Client: The target is a DUF982 domain-containing protein from the Rhizobium/Agrobacterium group: MYPDLPVFIKPLEVEIDGIDQYRHAETAQDLAAMLLGGKWPKSAGGKFHTALWRSMEAIEWYVDADTARAAFVEAAHEVGMHVLPDDMAEIKKAS

My starting antibody Fv is: VH: QVQLVQSGAEVKKPGASVKVSCKASGYSISSLVISWVRQAPGQGLEWMGVIWRTGVTLYAQKLQGRVTMTTDTSTSTAYMELRSLRSDDTAVYYCARPEPLYLDVWGQGTTVTVSS VL: DIQMTQSPSSLSASVGDRVTITCRASEDIDNRVSWYQQKPGKAPKLLIYAADKLHTGVPSRFSGSGSGTDFTLTISSLQPEDFATYYCQQQDRSVTFGQGTKLEIK

Folding the sequences together gives this model.
């Protein structure tokens, strides 16, 4: 097991850089970097904790990459960020 | 086989800080990921937090702001510092190596007594 | 956080008895439960992981069952060395322990 190898997820884009400003992620490492980066709101709640936990366990033990992605989407929603493609149906309805 | 050896017992006054060390050794050390768990006298086990190999930490919400966990990978040692000690911080402090579903290897425990 | 509610909190039993301890999670955690034995002055010792898998070196009289929210630890024939405190633990997205079950000699 090589902890430094990328742990791939189903790719996503998250609205972290401002309204309609999306950033690409394709690994659990990308997810962790966004959660720990300066753009993630300091008022983040319990979904943030879960997303970081799931991302770190995926990186460390190469397990549950899909679960890490799902937890990240919930953390993004908790702080008002859209995720593509996951939120495409909701975004269409609002427009 | 991994072994975790902790620093010795500590006696502290309220308001002080304590720093407990946990040294990992053995043939199977591939990374230093450590959870910390404490147990007050006659009480159950309370998870305090985890530090991942990269230095990323997640702390129990009740301890957020008072606890700092660090590692020194060159010495395979993890540290837990608890600040602003109160009498109800009197406990045995354990380090443990997490596996995906359980805590595998535990240190022997470090007794911290907080009394005036 | 996921709460783990363990029962009973204490239990008196005799050597040879069958003992059952239960643990309920506040949320579905699939099979992400482990069970520990702790004797006074010692660190906890892993018995069961993944709800029903016996850790290496643990006697076969110990068994675990359950999934979702309800989990059980069973000791089929209690031995003198089994008098201890037992904890369930989840590690689904954090670490939470049950409050413990103290098993005492009758």
């Amino acid at each position: 097991m090589y902890p430094d190898l990328p742990v791939f997820i189903k790719p996503l884009e998250v609205e972290i850089d401002g309204i309609d400003q999306y950033r690409h992620a394709e690994t659990a490492q990308d997810l962790a970097a966004m959660l720990l980066g300066g753009k993630w709101p300091k008022s983040a709640g319990g979904k943030f904790h879960t997303a970081l936990w799931r991302s770190m366990e995926a990186i460390e033990w190469y397990v549950d990459a899909d679960t890490a992605r799902a937890a990240f989407v919930e953390a993004a929603h908790e702080v008002g960020m859209h995720v593509l493609p996951d939120d495409m149906a909701e975004i269409k309805k609002a427009s | 086989q991994v072994q975790l050896v902790q620093s010795g017992a500590e006696v502290k006054k309220p308001g002080a800080s304590v720093k407990v060390s946990c040294k990992a050794s053995g043939y199977s050390i591939s990374s230093l990921v450590i959870s910390w768990v404490r147990q007050a006298p006659g009480q159950g086990l309370e998870w305090m937090g985890v530090i991942w190999r990269t230095g990323v930490t997640l702390y129990a919400q009740k301890l957020q702001g008072r606890v700092t966990m660090t590692t020194d990978t060159s010495t395979s040692t993890a540290y837990m510092e608890l600040r602003s000690l109160r009498s109800d911080d009197t406990a045995v402090y354990y380090c443990a190596r997490p596996e995906p579903l359980y805590l595998d290897v535990w240190g022997q425990g470090t007794t911290v007594t907080v009394s005036s | 956080d996921i709460q783990m509610t363990q029962s009973p909190s204490s239990l008196s039993a005799s050597v040879g008895d069958r003992v059952t301890i239960t643990c309920r999670a506040s949320e579905d955690i699939d099979n992400r439960v482990s069970w520990y034995q702790q004797k006074p002055g010692k660190a906890p010792k892993l018995l069961i992981y993944a709800a029903d898998k016996l850790h290496t070196g643990v006697p076969s009289r110990f068994s675990g069952s359950g999934s979702g929210t309800d989990f059980t630890l069973t000791i089929s024939s209690l031995q003198p060395e089994d008098f201890a405190t037992y904890y369930c633990q989840q590690q689904d997205r954090s670490v939470t322990f049950g409050q413990g079950t103290k098993l005492e000699i009758k």

Where does it sit?

Consultant: On a helical surface, mainly target H49 to W61, with heavy-chain CDR-H2 and light-chain CDR-L3 making much of the contact. Numbering is sequential along each chain. Every structure and binding outcome here is a computed prediction, not a measurement.

Client: Take heavy-chain L58->I with light-chain R93->I/S94->N. The leucine rests against target H49, L52 and W53, the arginine against target T50, and the serine grazes target H49 and W53.

Consultant: This mutant underperforms in silico, so the start remains the working design. Its pose is too uncertain to reveal which substitution matters.

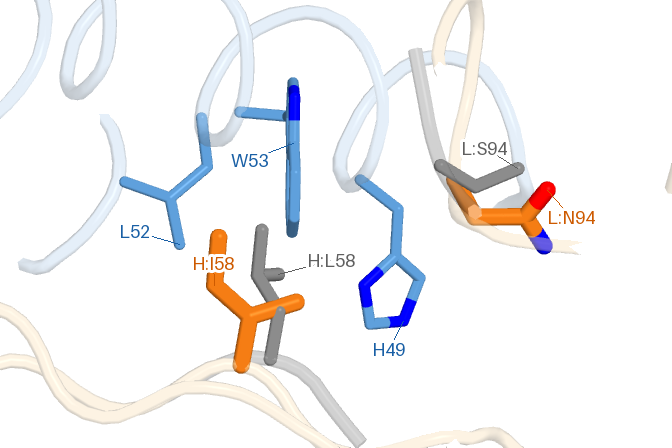
Heavy-chain L58->I and light-chain S94->N near target H49, L52 and W53, with old side chains gray, new ones orange and target residues blue. Here and below, any dashes link polar atoms that lie close in one sampled model; the discussion ignores those that don't recur across predictions.

Client: What about heavy-chain R53->Y/Y59->K with light-chain S94->I? The arginine forms salt bridges with target D4 and E60, while the other two brush target H49.

Consultant: Predicted affinity falls sharply, and no reliable pose emerges. Losing a positive charge beside two acidic residues may contribute.

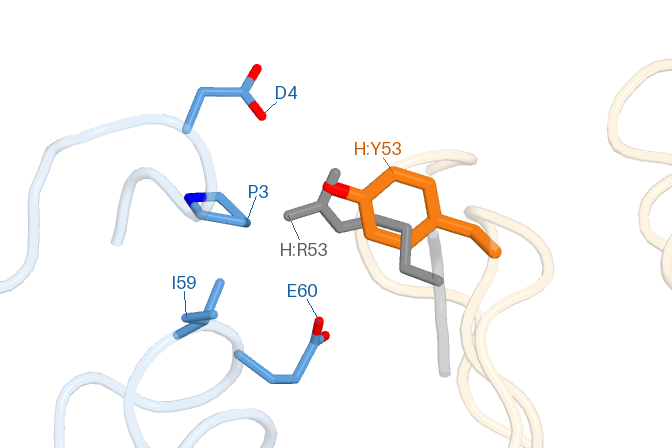
Heavy-chain R53->Y overlaid near target D4 and E60.

Client: And heavy-chain R53->Y with light-chain Q91->Y/D92->Q? The glutamine lies against target W53, and the aspartate has a salt bridge and backbone hydrogen bond to target R54.

Consultant: That is predicted to be strongly deleterious. The placement is uncertain, but both chains lose charged partners for the target, a possible cause.

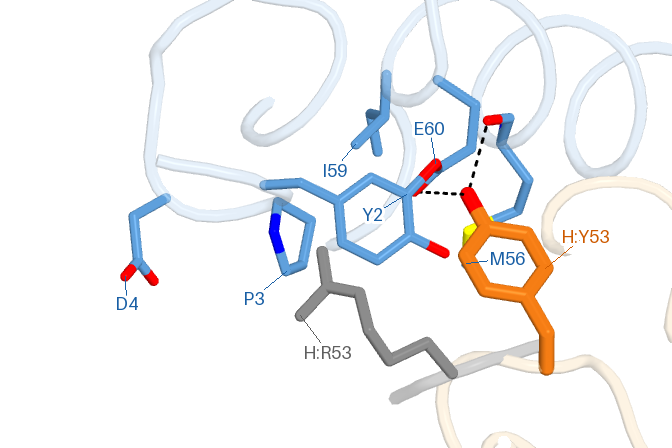
Heavy-chain R53->Y near target D4, I59 and E60.

Client: How about light-chain R93->Y alone? The arginine touches target T50 and sits near the similarly charged target R54.

Consultant: Predicted affinity falls, with no trustworthy pose to explain it. Removing a possible repulsion is apparently not enough, and a long, flexible side chain may fit better here.

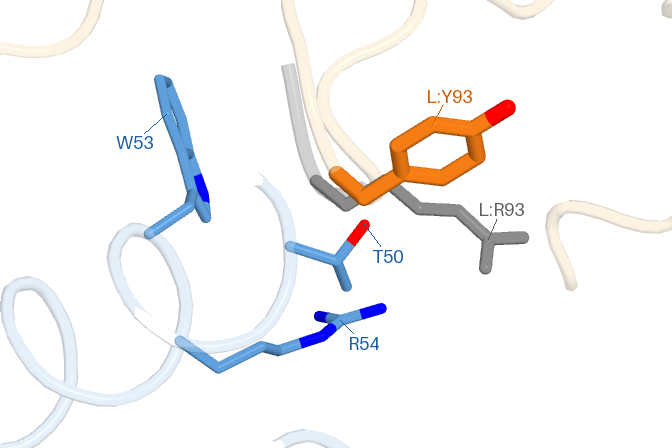
Light-chain R93->Y overlaid near target T50, W53 and R54.

Client: What of heavy-chain V50->W with light-chain D92->W/S94->K? The valine meets target W53, the serine skims it, and the aspartate pairs with target R54.

Consultant: The mutant underperforms badly in silico and has no clear pose. Two added tryptophans might crowd the site.

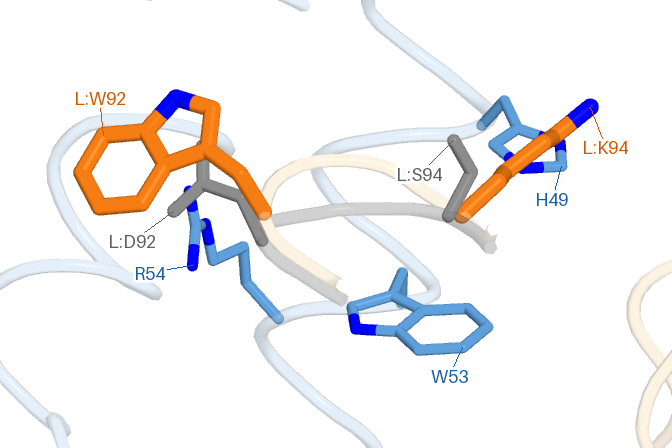
Light-chain D92->W/S94->K overlaid near target H49, W53 and R54.

Client: Consider heavy-chain S31->E with light-chain R32->Y/D92->V. The serine hydrogen-bonds to target E60, and both light-chain residues neighbor target R54.

Consultant: Predicted affinity drops steeply. The geometry is unresolved, though a glutamate placed beside target E60 could be repelled.

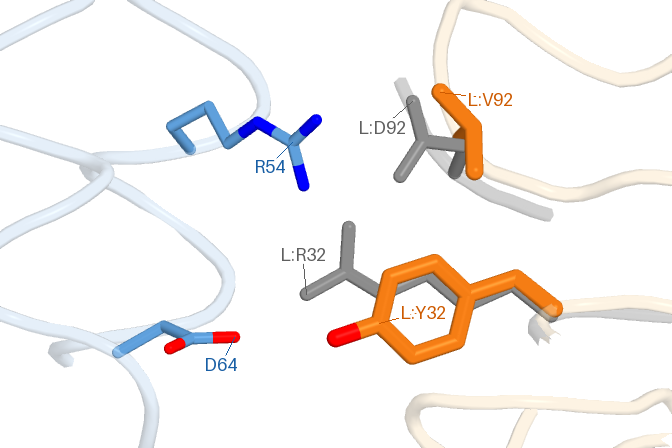
Light-chain R32->Y/D92->V overlaid near target R54 and D64.

Client: And heavy-chain V50->S/L58->S with light-chain R32->W? Both heavy-chain residues press on target W53, while the arginine is close to target R54.

Consultant: This is predicted to be highly deleterious, without a dependable structure. Small, polar serines would probably cover the target tryptophan poorly.

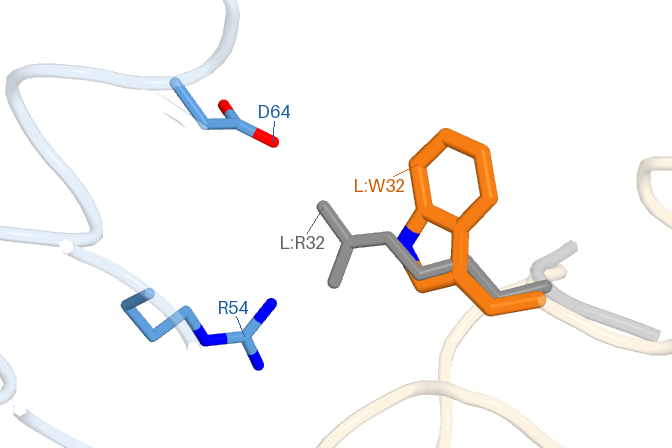
Light-chain R32->W overlaid near target R54 and D64.

Client: What happens with heavy-chain R53->I/E99->D and light-chain Q91->N? The arginine pairs with target D4 and E60, the glutamate grazes target W61, and the glutamine meets target W53.

Consultant: It underperforms in silico, and its position is ambiguous. Isoleucine cannot form salt bridges, but the two shortened side chains could also matter.

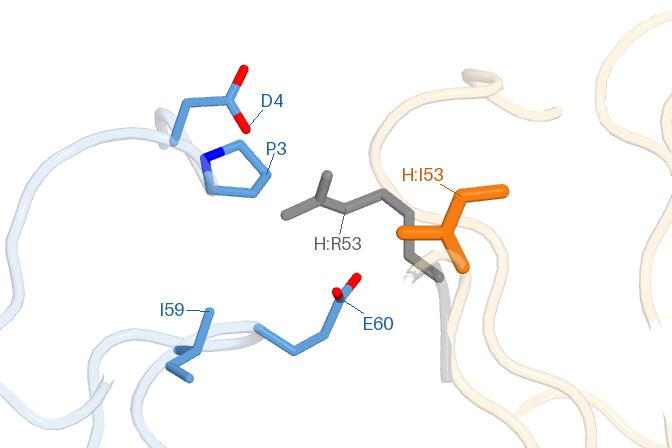
Heavy-chain R53->I overlaid near target D4 and E60.

Client: How about heavy-chain P98->A/P100->W with light-chain R93->P? Both CDR-H3 prolines lean on target W61, and the arginine on target T50.

Consultant: Predicted affinity falls a long way, and no convincing pose appears. Proline constrains the backbone, so removing two and adding another could reshape both loops.

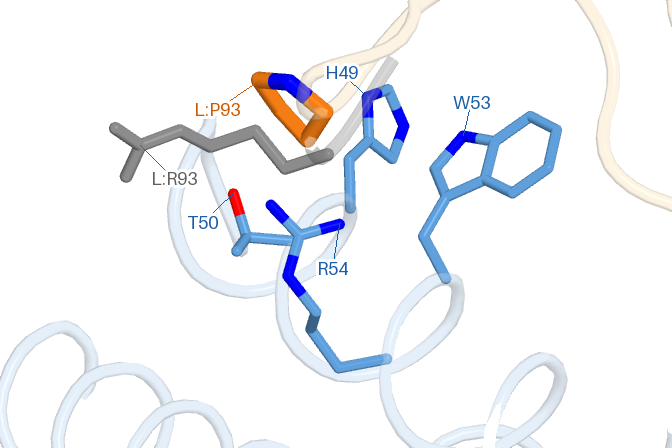
Light-chain R93->P near target T50, W53 and R54.

Client: And heavy-chain W52->Y/L58->K with light-chain V95->I? The tryptophan spans target W53, M56, E60 and W61. The leucine contacts target H49, L52 and W53, and the valine just reaches target W53.

Consultant: The mutant underperforms by a wide margin in silico. Its contacts cannot be trusted, but lysine may be unsuited to the leucine's largely nonpolar surroundings.

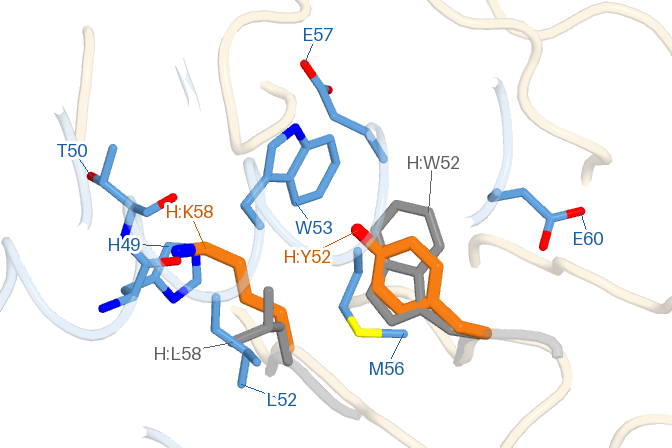
Heavy-chain W52->Y/L58->K overlaid near target L52, W53, M56 and E60.

Client: What about heavy-chain P98->Q with light-chain Q91->I/D92->F? The old residues contact target W61, W53 and R54, respectively.

Consultant: Predicted affinity rises sharply, and this becomes the working design. Light-chain I91 lies against target W53, and light-chain F92 keeps the backbone hydrogen bond to target R54 without the salt bridge. Heavy-chain Q98 only skims target W53 and W61.

Elsewhere, heavy-chain V33 reaches target W61, heavy-chain L58 leaves target L52, and heavy-chain R53 gives up target D4 while gaining hydrogen bonds to target E60. A more hydrophobic CDR-L3 may seat the antibody better, but no single substitution can take the credit.

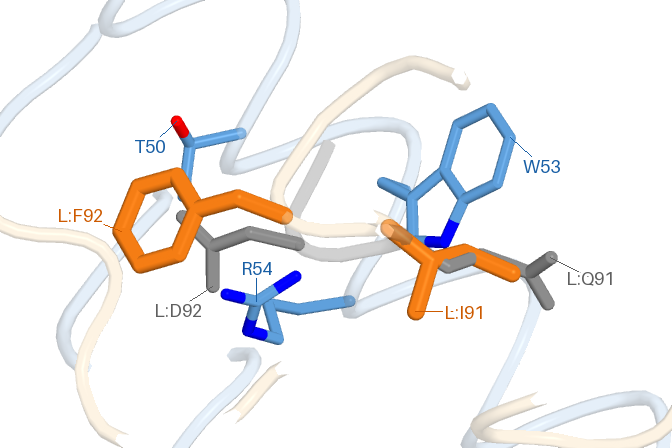
Light-chain Q91->I/D92->F near target T50, W53 and R54, with the old binder overlaid.

Client: From there, what does light-chain V95->N do? The valine now sits against target W53.

Consultant: It is predicted to be deleterious, so valine stays. Asparagine makes only glancing contact, suggesting that this side of the ring prefers a nonpolar partner.

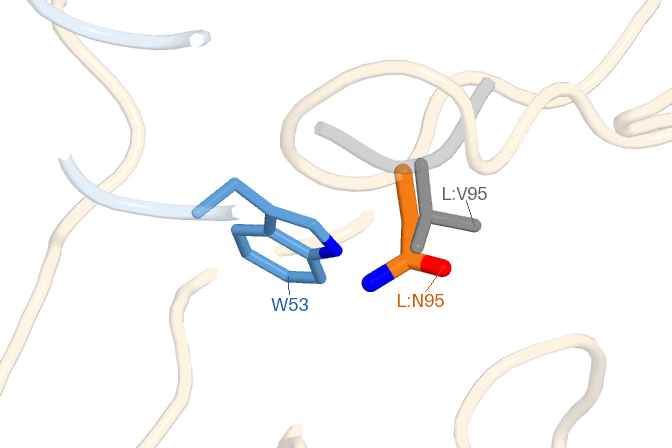
Light-chain V95->N beside target W53.

Client: And light-chain F92->L, where the backbone hydrogen-bonds to target R54?

Consultant: Predicted affinity falls. That bond survives, but heavy-chain W52 loses target W61. The phenyl ring may help position the whole antibody, though the local contacts do not show how.

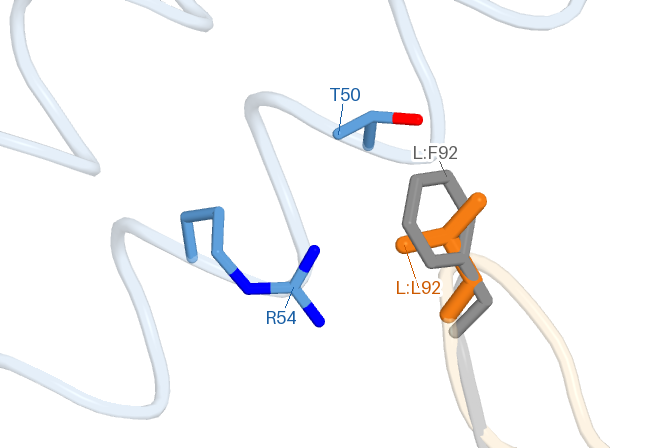
Light-chain F92->L near target T50 and R54.

Client: What if light-chain R32->Q/F92->L comes with heavy-chain P100->M? The arginine now touches target R54 and forms a salt bridge with target E57. The phenylalanine bonds to target R54, and the proline meets target W61.

Consultant: That is predicted to be severely deleterious, with no credible pose. Since the leucine alone costs less, losing the salt bridge, the proline or both probably adds to the damage.

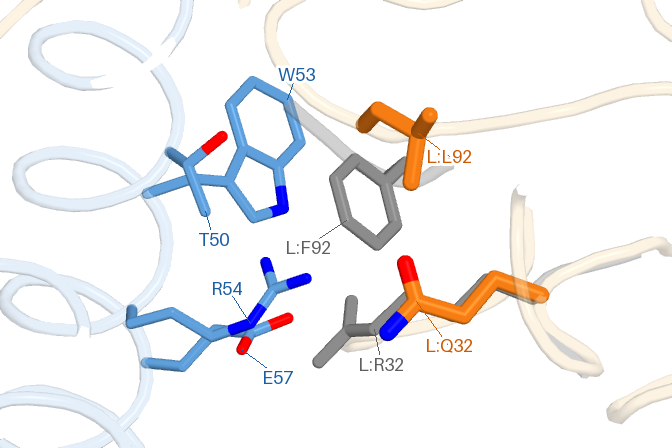
Light-chain R32->Q/F92->L overlaid near target R54 and E57.

Client: How does heavy-chain W52->Y fare alone? The tryptophan covers target W53, M56, E60 and W61.

Consultant: It outperforms the working design in silico and replaces it. Tyrosine gives up target W53 but holds the other three. Heavy-chain T54 trades contact with target M56 for a hydrogen bond to target E60, and heavy-chain L58 regains target L52. The smaller ring may let CDR-H2 settle more closely. The earlier loss with this tyrosine therefore likely reflects its accompanying substitutions or the different background.

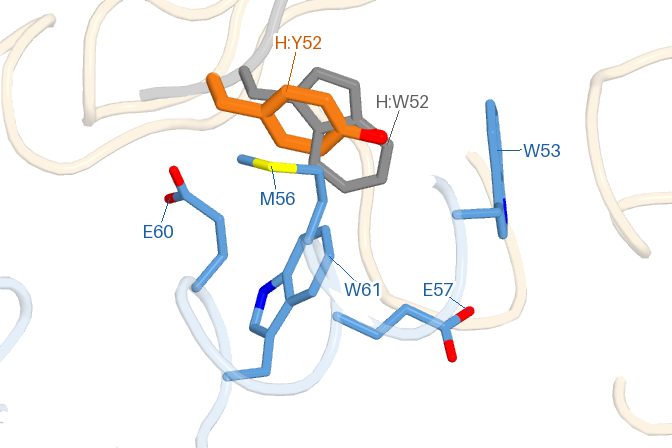
Heavy-chain W52->Y among target W53, M56, E60 and W61.

Client: What about heavy-chain Y52->T/R53->K with light-chain I91->T? The tyrosine contacts target M56, E60 and W61, the arginine grips target E60, and the isoleucine meets target W53.

Consultant: Predicted affinity falls steeply. Heavy-chain T52 misses target W61, heavy-chain K53 keeps its hydrogen bonds but lacks the salt bridge, and heavy-chain T54 no longer bonds to target E60. Light-chain T91 swaps packing against target W53 for a backbone hydrogen bond. The losses may add up, but their shares are unknown.

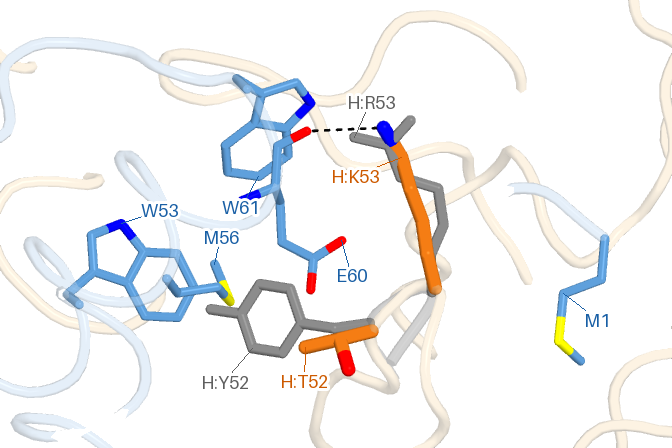
Heavy-chain Y52->T/R53->K near target M56, E60 and W61.

Client: And heavy-chain Y52->I alone, again replacing the ring against target M56, E60 and W61?

Consultant: The mutant underperforms markedly in silico. Isoleucine also misses target W61, heavy-chain T54 loses its hydrogen bonds to target E60, and heavy-chain V56 leaves target M56. Hydrophobicity alone seems insufficient, and an aromatic ring's reach probably supports the loop.

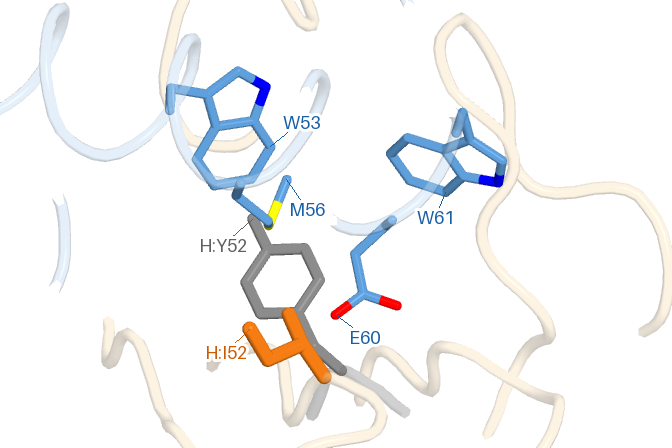
Heavy-chain Y52->I near target M56, E60 and W61.

Client: Which design is best overall?

Consultant: The one carrying heavy-chain W52->Y/P98->Q and light-chain Q91->I/D92->F. It far outperforms the start in silico and has a confidently predicted interface: VH: QVQLVQSGAEVKKPGASVKVSCKASGYSISSLVISWVRQAPGQGLEWMGVIYRTGVTLYAQKLQGRVTMTTDTSTSTAYMELRSLRSDDTAVYYCARQEPLYLDVWGQGTTVTVSS VL: DIQMTQSPSSLSASVGDRVTITCRASEDIDNRVSWYQQKPGKAPKLLIYAADKLHTGVPSRFSGSGSGTDFTLTISSLQPEDFATYYCQQIFRSVTFGQGTKLEIK

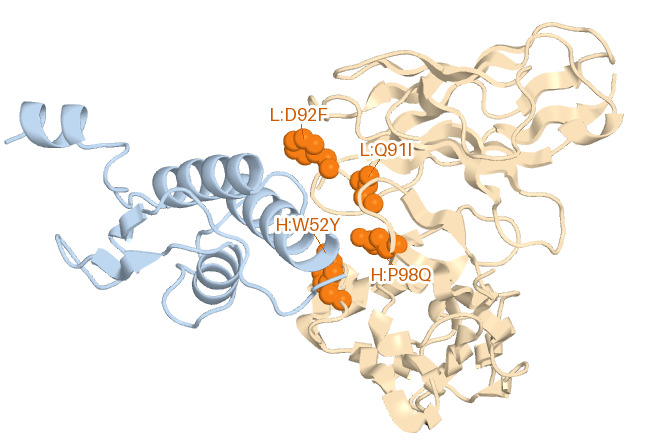
The final complex, with the target pale blue, the binder pale orange and side chains that differ from the start as orange spheres.

Client: So what does this target want?

Consultant: The predictions favor nonpolar cover for its two tryptophans. Target W53 is met by heavy-chain W47 and L58 and light-chain I91 and V95. Target W61 is met by heavy-chain V33, P100 and an aromatic residue at heavy-chain 52, preferably tyrosine. At light-chain 92, phenylalanine is preferred to leucine and rests on target T50, as does light-chain R93.

Polar contacts complete the site: heavy-chain R53 and T54 hold target E60, and light-chain R32 pairs with target E57. Both arginines look worth keeping, although neither is changed in isolation, whereas the salt bridge to target R54 appears dispensable.

The predictions argue against isoleucine at heavy-chain 52, asparagine at light-chain 95 and tyrosine at light-chain 93. More tentatively, they discourage polar or charged replacements for the hydrophobic residues around target W53.